An antibody facing this site on a single-stranded DNA-binding protein from Actinomycetes has two kinds of chemistry to satisfy. The target's strands present small hydrophobic side chains with glutamates nearby, and one strand runs into a stretch crowded with arginine. Nonpolar surface must be covered without leaving charged groups stripped of both water and partners.

The target sequence is: MPTEALEREPGTSGQDDRLRSRNEVVLVGRVSSEPETRELPSGDLLVSWRVVVDRPPPRRLPEGRKPPTIDTVDCVAWSAGVRRTARGLSVGDVVAVEGALRRRFWRGGTGMQSRTEVEVESMRRLRRAAAG

The starting antibody Fv, heavy and light chains, is: VH: DVQLQESGPSLVKPSQTLSLTCSVTGDSITSRRWSWIRKFPGNRLEYMGYVDFDGDPSYNPSLKSRISITRDTSKNQYYLDLNSVTTEDTATYYCANLLLTYWGQGTLVTVSA VL: DIVLTQSPATLSVTPGNSVSLSCRASQSVLMWFHWYQQKSHESPRLLIKFRSMRASGIPSRFSGSGSGTDFTLSINSVETEDFGMYFCQQSFTDNWTFGGGTKLEIK

Predicted complex (target, then binder):
Amino acid sequence: MPTEALEREPGTSGQDDRLRSRNEVVLVGRVSSEPETRELPSGDLLVSWRVVVDRPPPRRLPEGRKPPTIDTVDCVAWSAGVRRTARGLSVGDVVAVEGALRRRFWRGGTGMQSRTEVEVESMRRLRRAAAG
Amino acid sequence: DVQLQESGPSLVKPSQTLSLTCSVTGDSITSRRWSWIRKFPGNRLEYMGYVDFDGDPSYNPSLKSRISITRDTSKNQYYLDLNSVTTEDTATYYCANLLLTYWGQGTLVTVSA
Amino acid sequence: DIVLTQSPATLSVTPGNSVSLSCRASQSVLMWFHWYQQKSHESPRLLIKFRSMRASGIPSRFSGSGSGTDFTLSINSVETEDFGMYFCQQSFTDNWTFGGGTKLEIK
Repeated sequence: MPTEALEREPGTSGQDDRLRSRNEVVLVGRVSSEPETRELPSGDLLVSWRVVVDRPPPRRLPEGRKPPTIDTVDCVAWSAGVRRTARGLSVGDVVAVEGALRRRFWRGGTGMQSRTEVEVESMRRLRRAAAG
Repeated sequence: DVQLQESGPSLVKPSQTLSLTCSVTGDSITSRRWSWIRKFPGNRLEYMGYVDFDGDPSYNPSLKSRISITRDTSKNQYYLDLNSVTTEDTATYYCANLLLTYWGQGTLVTVSA
Repeated sequence: DIVLTQSPATLSVTPGNSVSLSCRASQSVLMWFHWYQQKSHESPRLLIKFRSMRASGIPSRFSGSGSGTDFTLSINSVETEDFGMYFCQQSFTDNWTFGGGTKLEIK
């Protein structure tokens, strides 16, 4: 069988040698920022917000500095359905979120910068914050 | 803690309207979505509908012509009305929240002449 | 409507052994999938929410797994209090549907 130019060996599919990729995030937490709608120069819309997720308590209290008790997760929505749900959120609402981690890079004043966000595929408000 | 309690008649005649009340304590009725679920003889569970945060209902399409779910925020209660019942509506009726985390004790309603 | 098909309909087990219950959805329900237990003369009890999160107060011998359309409830070392009905449920659409149930009974 003739050998292909690059690896000189492919005569069958090489798909069997690759790991299957998986990128899934499921979280339940409370909204910690007002949702922000942006329109990009392309005309595409996105909505961004933050969700606070509690950490489990440590098995043993460490000496010195206390460990963090929460994580703050940056969320972004591109689809019309999720954007609509996100625009209706208020600080303190409890939400369930499913999506994927995405890392965005840009050049800042001190060099290359990055931000990790959850790109939300589905979301639902579970509990509305008290009106007060 | 959130608690739910169904109340209403246990016997309803065919062609009449089945009316149930769910009393909610431990949370405001406007803070969650609240549902009605029923369990038939033979252990089949059926979602009937819910009322949302703003009082707007959503119904199981199979029931939508004869079901109404409403609420009264001043009493912290929500209601089920099921019109034109038949013996096939005999079931245990539950009220429950979104996620079905909190359930009432259930009330058996028998539809019989 | 999204149809949930549970199998087996009945599962006989000796206490101390482990079991797995299956539920298959007719289309993907993402994370909006839950498991319930109902014993005779009791209200349903939430066991697992969002595919794999144990509800408050649920023993660690219960676990949920799966994604998309295929879901499994596992019970390690079944105890006598575990016998009863088990239901899967999807809340992906506004028309929530339940599986037909699996009866877990003593062998």

Residues are numbered sequentially along each chain, without a standard antibody scheme. Every structure and every effect on binding described here comes from computational prediction rather than measurement. Each design is compared with the parent sequence, meaning the best one so far.

The first design has asparagine in place of heavy-chain Asp27 and leucine in place of heavy-chain Thr30. Predicted target engagement is greatly reduced. In the parent sequence, Asp27 forms a salt bridge with target Arg127, while Thr30 only grazes target Arg128. The edited antibody cannot be placed reliably on the target. Losing the charge is a plausible cause, but the paired edits cannot be separated, and neither is kept.

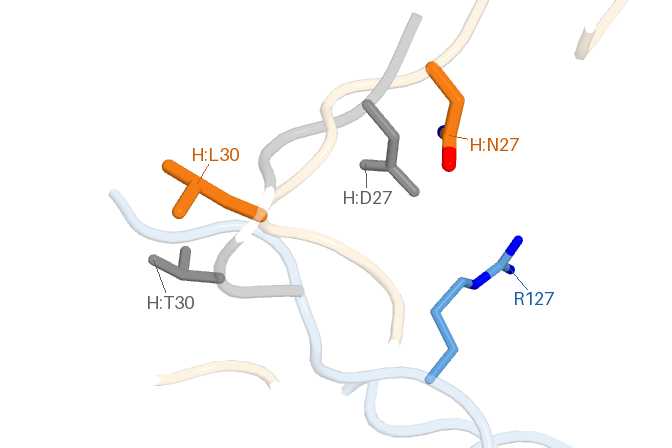
Heavy-chain Asn27 and Leu30 in place of Asp27 and Thr30 are shown with target Arg127, with old side chains gray, new ones orange and target residues blue. The close-ups each come from a single predicted structure, whose polar contacts are dashed; only those that persist from model to model count as bonds in the text.

When it comes to tyrosine in place of heavy-chain Thr30 alone, predicted binding gets worse. The tyrosine lies against target Arg128 and hydrogen-bonds to it, where threonine scarcely reaches. These added contacts do not explain the decline, and threonine stays.

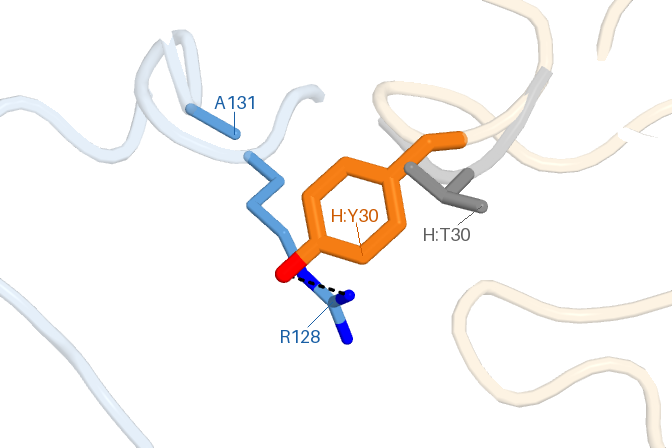
Tyrosine in place of heavy-chain Thr30 is shown with target Arg128 and Ala131, the old binder laid onto the new pose.

Asparagine in place of heavy-chain Leu98, with phenylalanine in place of light-chain Trp32, is predicted to be very harmful to binding. Heavy-chain position 98 makes only glancing contact either way. Trp32, in the first light-chain loop, covers target Ala96, Ser122, Met123 and Arg124 and hydrogen-bonds to Ser122. Phenylalanine, smaller and lacking the indole NH, retains only the packing on Ser122 and Arg124. That loss probably matters, though the heavy-chain edit may contribute. Both are discarded.

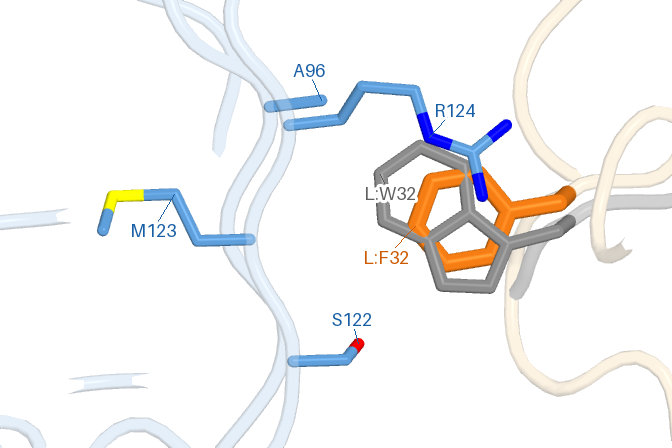
Phenylalanine in place of light-chain Trp32 is shown with target Ala96, Ser122, Met123 and Arg124.

With serine in place of heavy-chain Asp27, the interface is expected to become much weaker. The salt bridge to target Arg127 disappears, and the short, neutral serine finds no lasting contact. Because this edit stands alone, it gives direct grounds to infer that the carboxylate matters. Aspartate is retained.

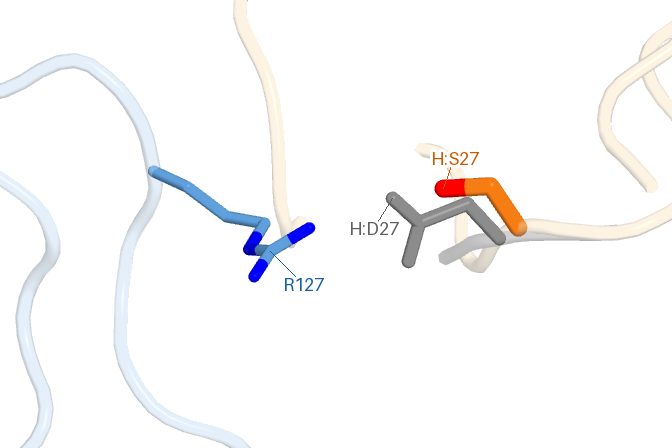
Serine in place of heavy-chain Asp27 is shown with target Arg127.

Glycine in place of light-chain Leu30 improves predicted target engagement. The leucine only brushes target Glu98, Glu121 and Ser122, and glycine brushes just Glu98. Elsewhere, heavy-chain Arg33 gains a hydrogen bond to the backbone of target Arg125, while light-chain Arg51 loses its salt bridge to target Glu98. Removing a greasy side chain from polar surroundings, or freeing the loop, may let the antibody settle differently. This design becomes the parent sequence.

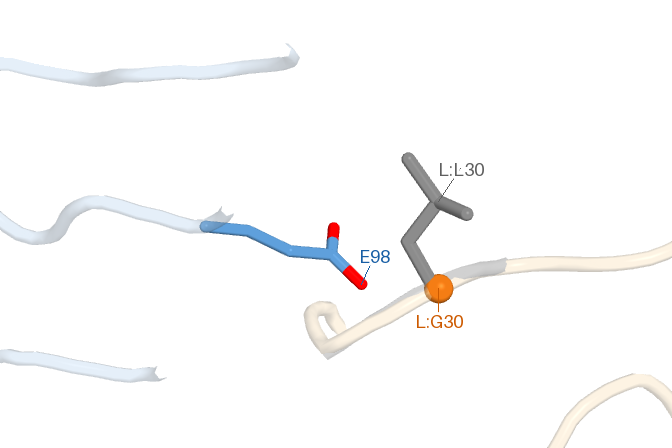
Glycine in place of light-chain Leu30 is shown with target Glu98, the old binder laid onto the new pose.

Now, with asparagine in place of heavy-chain Asp27 and leucine in place of heavy-chain Phe53, predicted binding gets far worse. The parent's Phe53, in the second heavy-chain loop, lies along target Arg125, Leu126, Arg127 and Arg128, a stretch well suited to a flat ring. The new design yields no trustworthy pose and is dropped. Since removing Asp27's charge could suffice, little can be concluded about leucine.

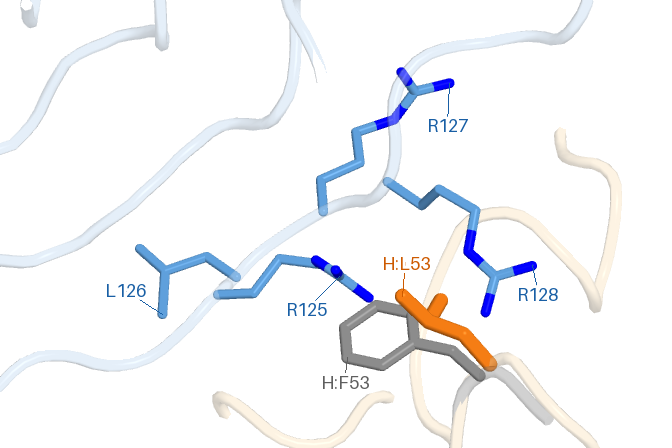
Leucine in place of heavy-chain Phe53 is shown with target Arg125 to Arg128, the variant laid onto the earlier design's pose.

For modelled binding, phenylalanine in place of heavy-chain Arg33, with alanine in place of light-chain Ser91, is very harmful. Arg33 packs against target Arg124 despite their like charges, and hydrogen-bonds to the backbone of target Arg125. Phenylalanine keeps neither contact, and the pose shifts. Ala91 preserves its backbone hydrogen bond to target Arg124, so suspicion falls mainly, though not conclusively, on the lost arginine. The parent sequence stands.

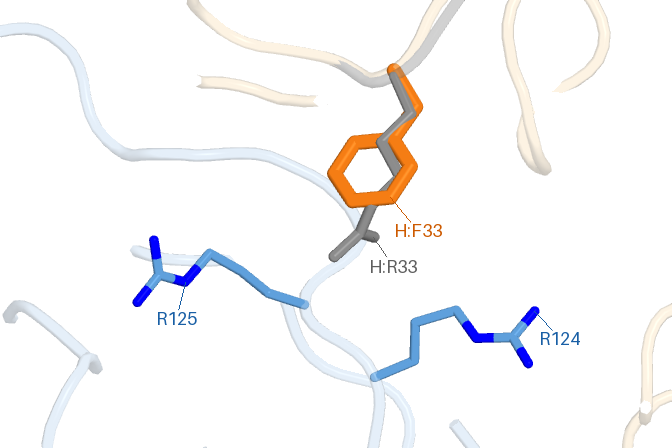
Phenylalanine in place of heavy-chain Arg33 is shown with target Arg124 and Arg125.

Under two adjacent edits, leucine in place of heavy-chain Ser31 and glutamate in place of heavy-chain Arg32, the interface is predicted to become stronger. Leucine keeps the backbone hydrogen bond to target Arg128 and extends the packing from target Arg127 to Arg128 and Ala130. Glutamate replaces a like-charge encounter with target Arg127 by a salt bridge. Light-chain Ser91 also gains a hydrogen bond to target Arg124. Either edit could account for the gain, and both are carried forward.

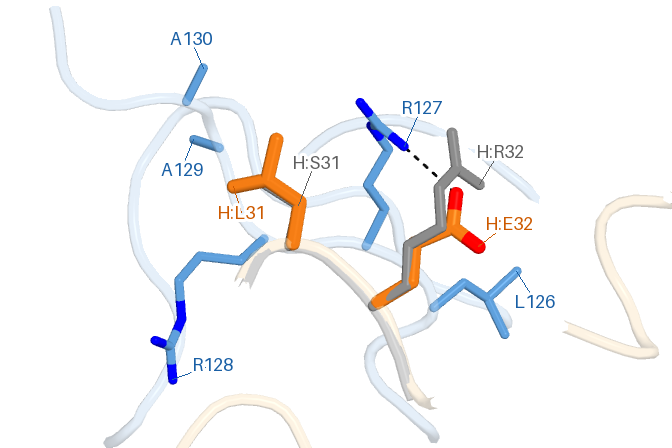
Heavy-chain Leu31 and Glu32 in place of Ser31 and Arg32 are shown with target Leu126 to Ala130.

The predicted effect of glycine in place of heavy-chain Leu98, with isoleucine in place of light-chain Met31, is improved engagement. Neither heavy-chain residue touches the target consistently. Methionine packs on target Val26, Ala96, Val97 and Glu98, with a backbone hydrogen bond to Glu98, whereas isoleucine only packs on Val26 and Glu98. Heavy-chain Glu32 also loses its packing on target Arg127, though the salt bridge remains. The contacts leave the gain unexplained. Both edits enter the parent sequence.

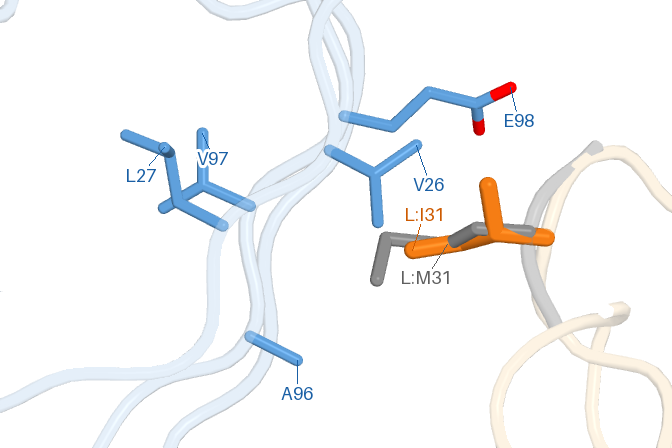
Isoleucine in place of light-chain Met31 is shown with target Val26, Leu27, Ala96, Val97 and Glu98.

When it comes to asparagine in place of light-chain Arg51 and tyrosine in place of light-chain Met53, predicted binding gets worse. Arg51, in the second light-chain loop, sits near target Arg22 but forms a salt bridge with target Glu24, and asparagine makes no persistent contact. Tyrosine rests on target Val26, whereas methionine rests on target Val28. The lost ion pair, the altered packing or both may be responsible, and neither edit is kept.

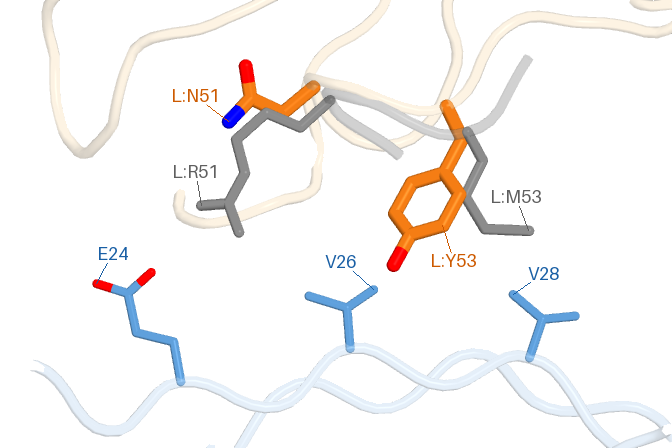
Light-chain Asn51 and Tyr53 in place of Arg51 and Met53 are shown with target Glu24, Val26 and Val28.

For binding to the target, phenylalanine in place of heavy-chain Tyr50, with tyrosine in place of light-chain Asp94, is predicted to be of little consequence. Neither position holds a stable contact before or after, which probably explains the tolerance. The parent sequence is unchanged.

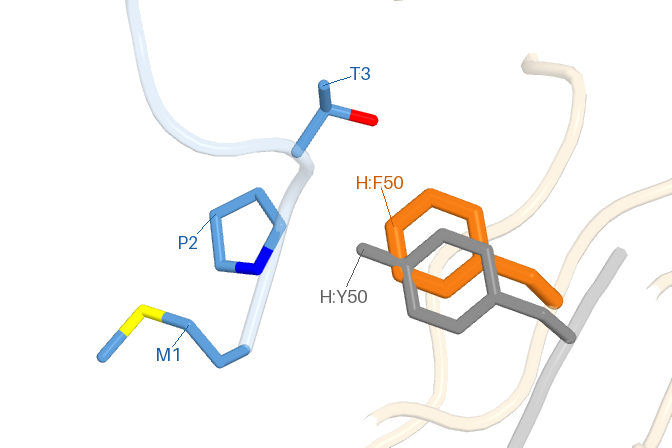
Phenylalanine in place of heavy-chain Tyr50 is shown with target Met1, Pro2 and Thr3.

With threonine in place of heavy-chain Glu32 and asparagine in place of heavy-chain Phe53, the modelled interface becomes much weaker. Threonine trades the salt bridge with target Arg127 for a hydrogen bond to the backbone of target Leu126. Asparagine merely skims target Arg125 and Arg128, where the ring covered the whole stretch. Heavy-chain Arg33 loses its hold as well. Charge pairing and packing fall together, so their shares are unknown, and the design is set aside.

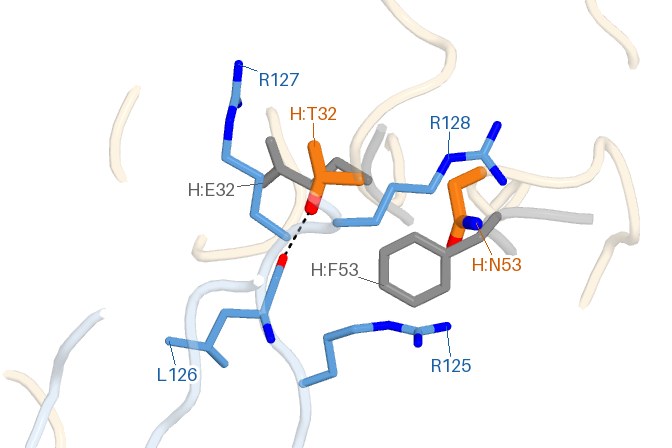
Heavy-chain Thr32 and Asn53 in place of Glu32 and Phe53 are shown with target Arg125 to Arg128.

Asparagine in place of light-chain Phe50, with threonine in place of light-chain Asp94, greatly reduces predicted engagement. Phe50 covers the hydrophobic patch of target Val28, Ala96 and Leu126, while the small, polar asparagine just reaches Val28. Position 94 again makes no lasting contact, so uncovering the patch is the likelier cause. Neither edit is adopted.

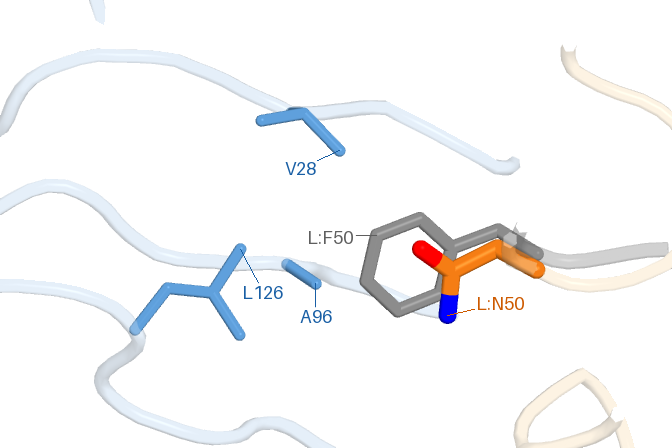
Asparagine in place of light-chain Phe50 is shown with target Val28, Ala96 and Leu126.

Now, with leucine in place of light-chain Phe50 and histidine in place of light-chain Arg51, predicted binding gets worse. Leucine packs only on target Ala96, suggesting that hydrophobicity without the ring's breadth falls short. Histidine gives up the salt bridge to target Glu24 and only grazes target Val26. Either loss could matter, and the parent sequence is retained.

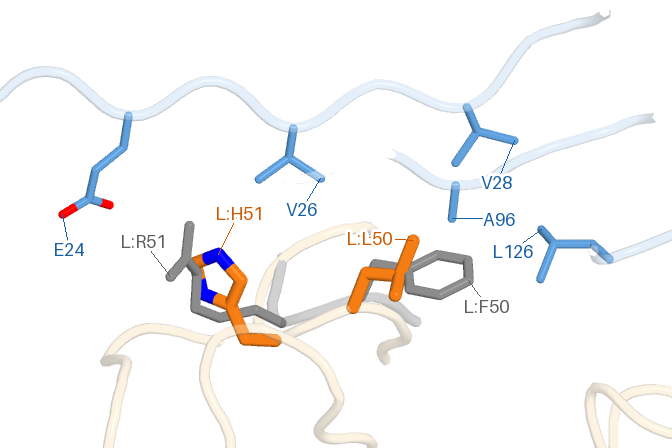
Light-chain Leu50 and His51 in place of Phe50 and Arg51 are shown with target Glu24, Val26, Val28, Ala96 and Leu126.

The best design overall carries heavy-chain Leu31, Glu32 and Gly98 with light-chain Gly30 and Ile31. Its interface is modelled with confidence, and it is predicted to bind far better than the starting antibody.

Its sequence is: VH: DVQLQESGPSLVKPSQTLSLTCSVTGDSITLERWSWIRKFPGNRLEYMGYVDFDGDPSYNPSLKSRISITRDTSKNQYYLDLNSVTTEDTATYYCANGLLTYWGQGTLVTVSA VL: DIVLTQSPATLSVTPGNSVSLSCRASQSVGIWFHWYQQKSHESPRLLIKFRSMRASGIPSRFSGSGSGTDFTLSINSVETEDFGMYFCQQSFTDNWTFGGGTKLEIK

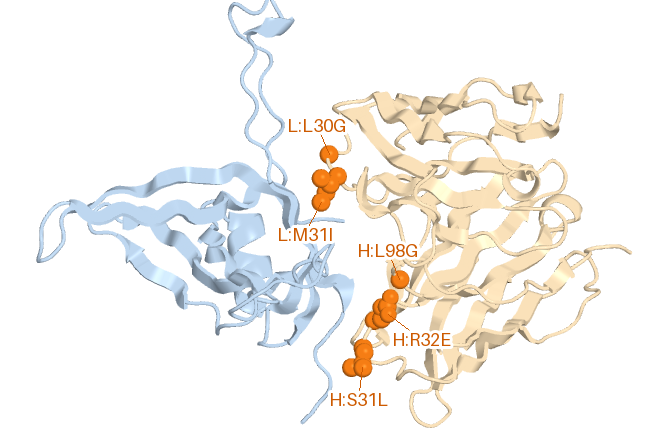
The whole final complex is shown with the target pale blue, the binder pale orange and side chains that differ from the start as orange spheres.

Against this target, the predictions favor acidic side chains facing the arginine-rich stretch. Heavy-chain Asp27 at target Arg127 has the clearest support, joined by heavy-chain Glu32, while heavy-chain Asp54 pairs with target Arg128 but is untested. They also favor broad aromatic coverage: heavy-chain Phe53 along that stretch, light-chain Phe50 over the hydrophobic patch, and light-chain Trp32 with its hydrogen bond to target Ser122. Aliphatic side chains suit position 31 of both chains, and arginine suits heavy-chain position 33, reaching the target backbone, and light-chain position 51, reaching target Glu24. Most of these preferences rest on paired edits and remain inferences. Glycine is preferred to leucine at light-chain position 30. The changes to avoid are neutralizing the salt bridges, shrinking the aromatic side chains and adding bulk at heavy-chain position 30, where extra contact brings no predicted benefit.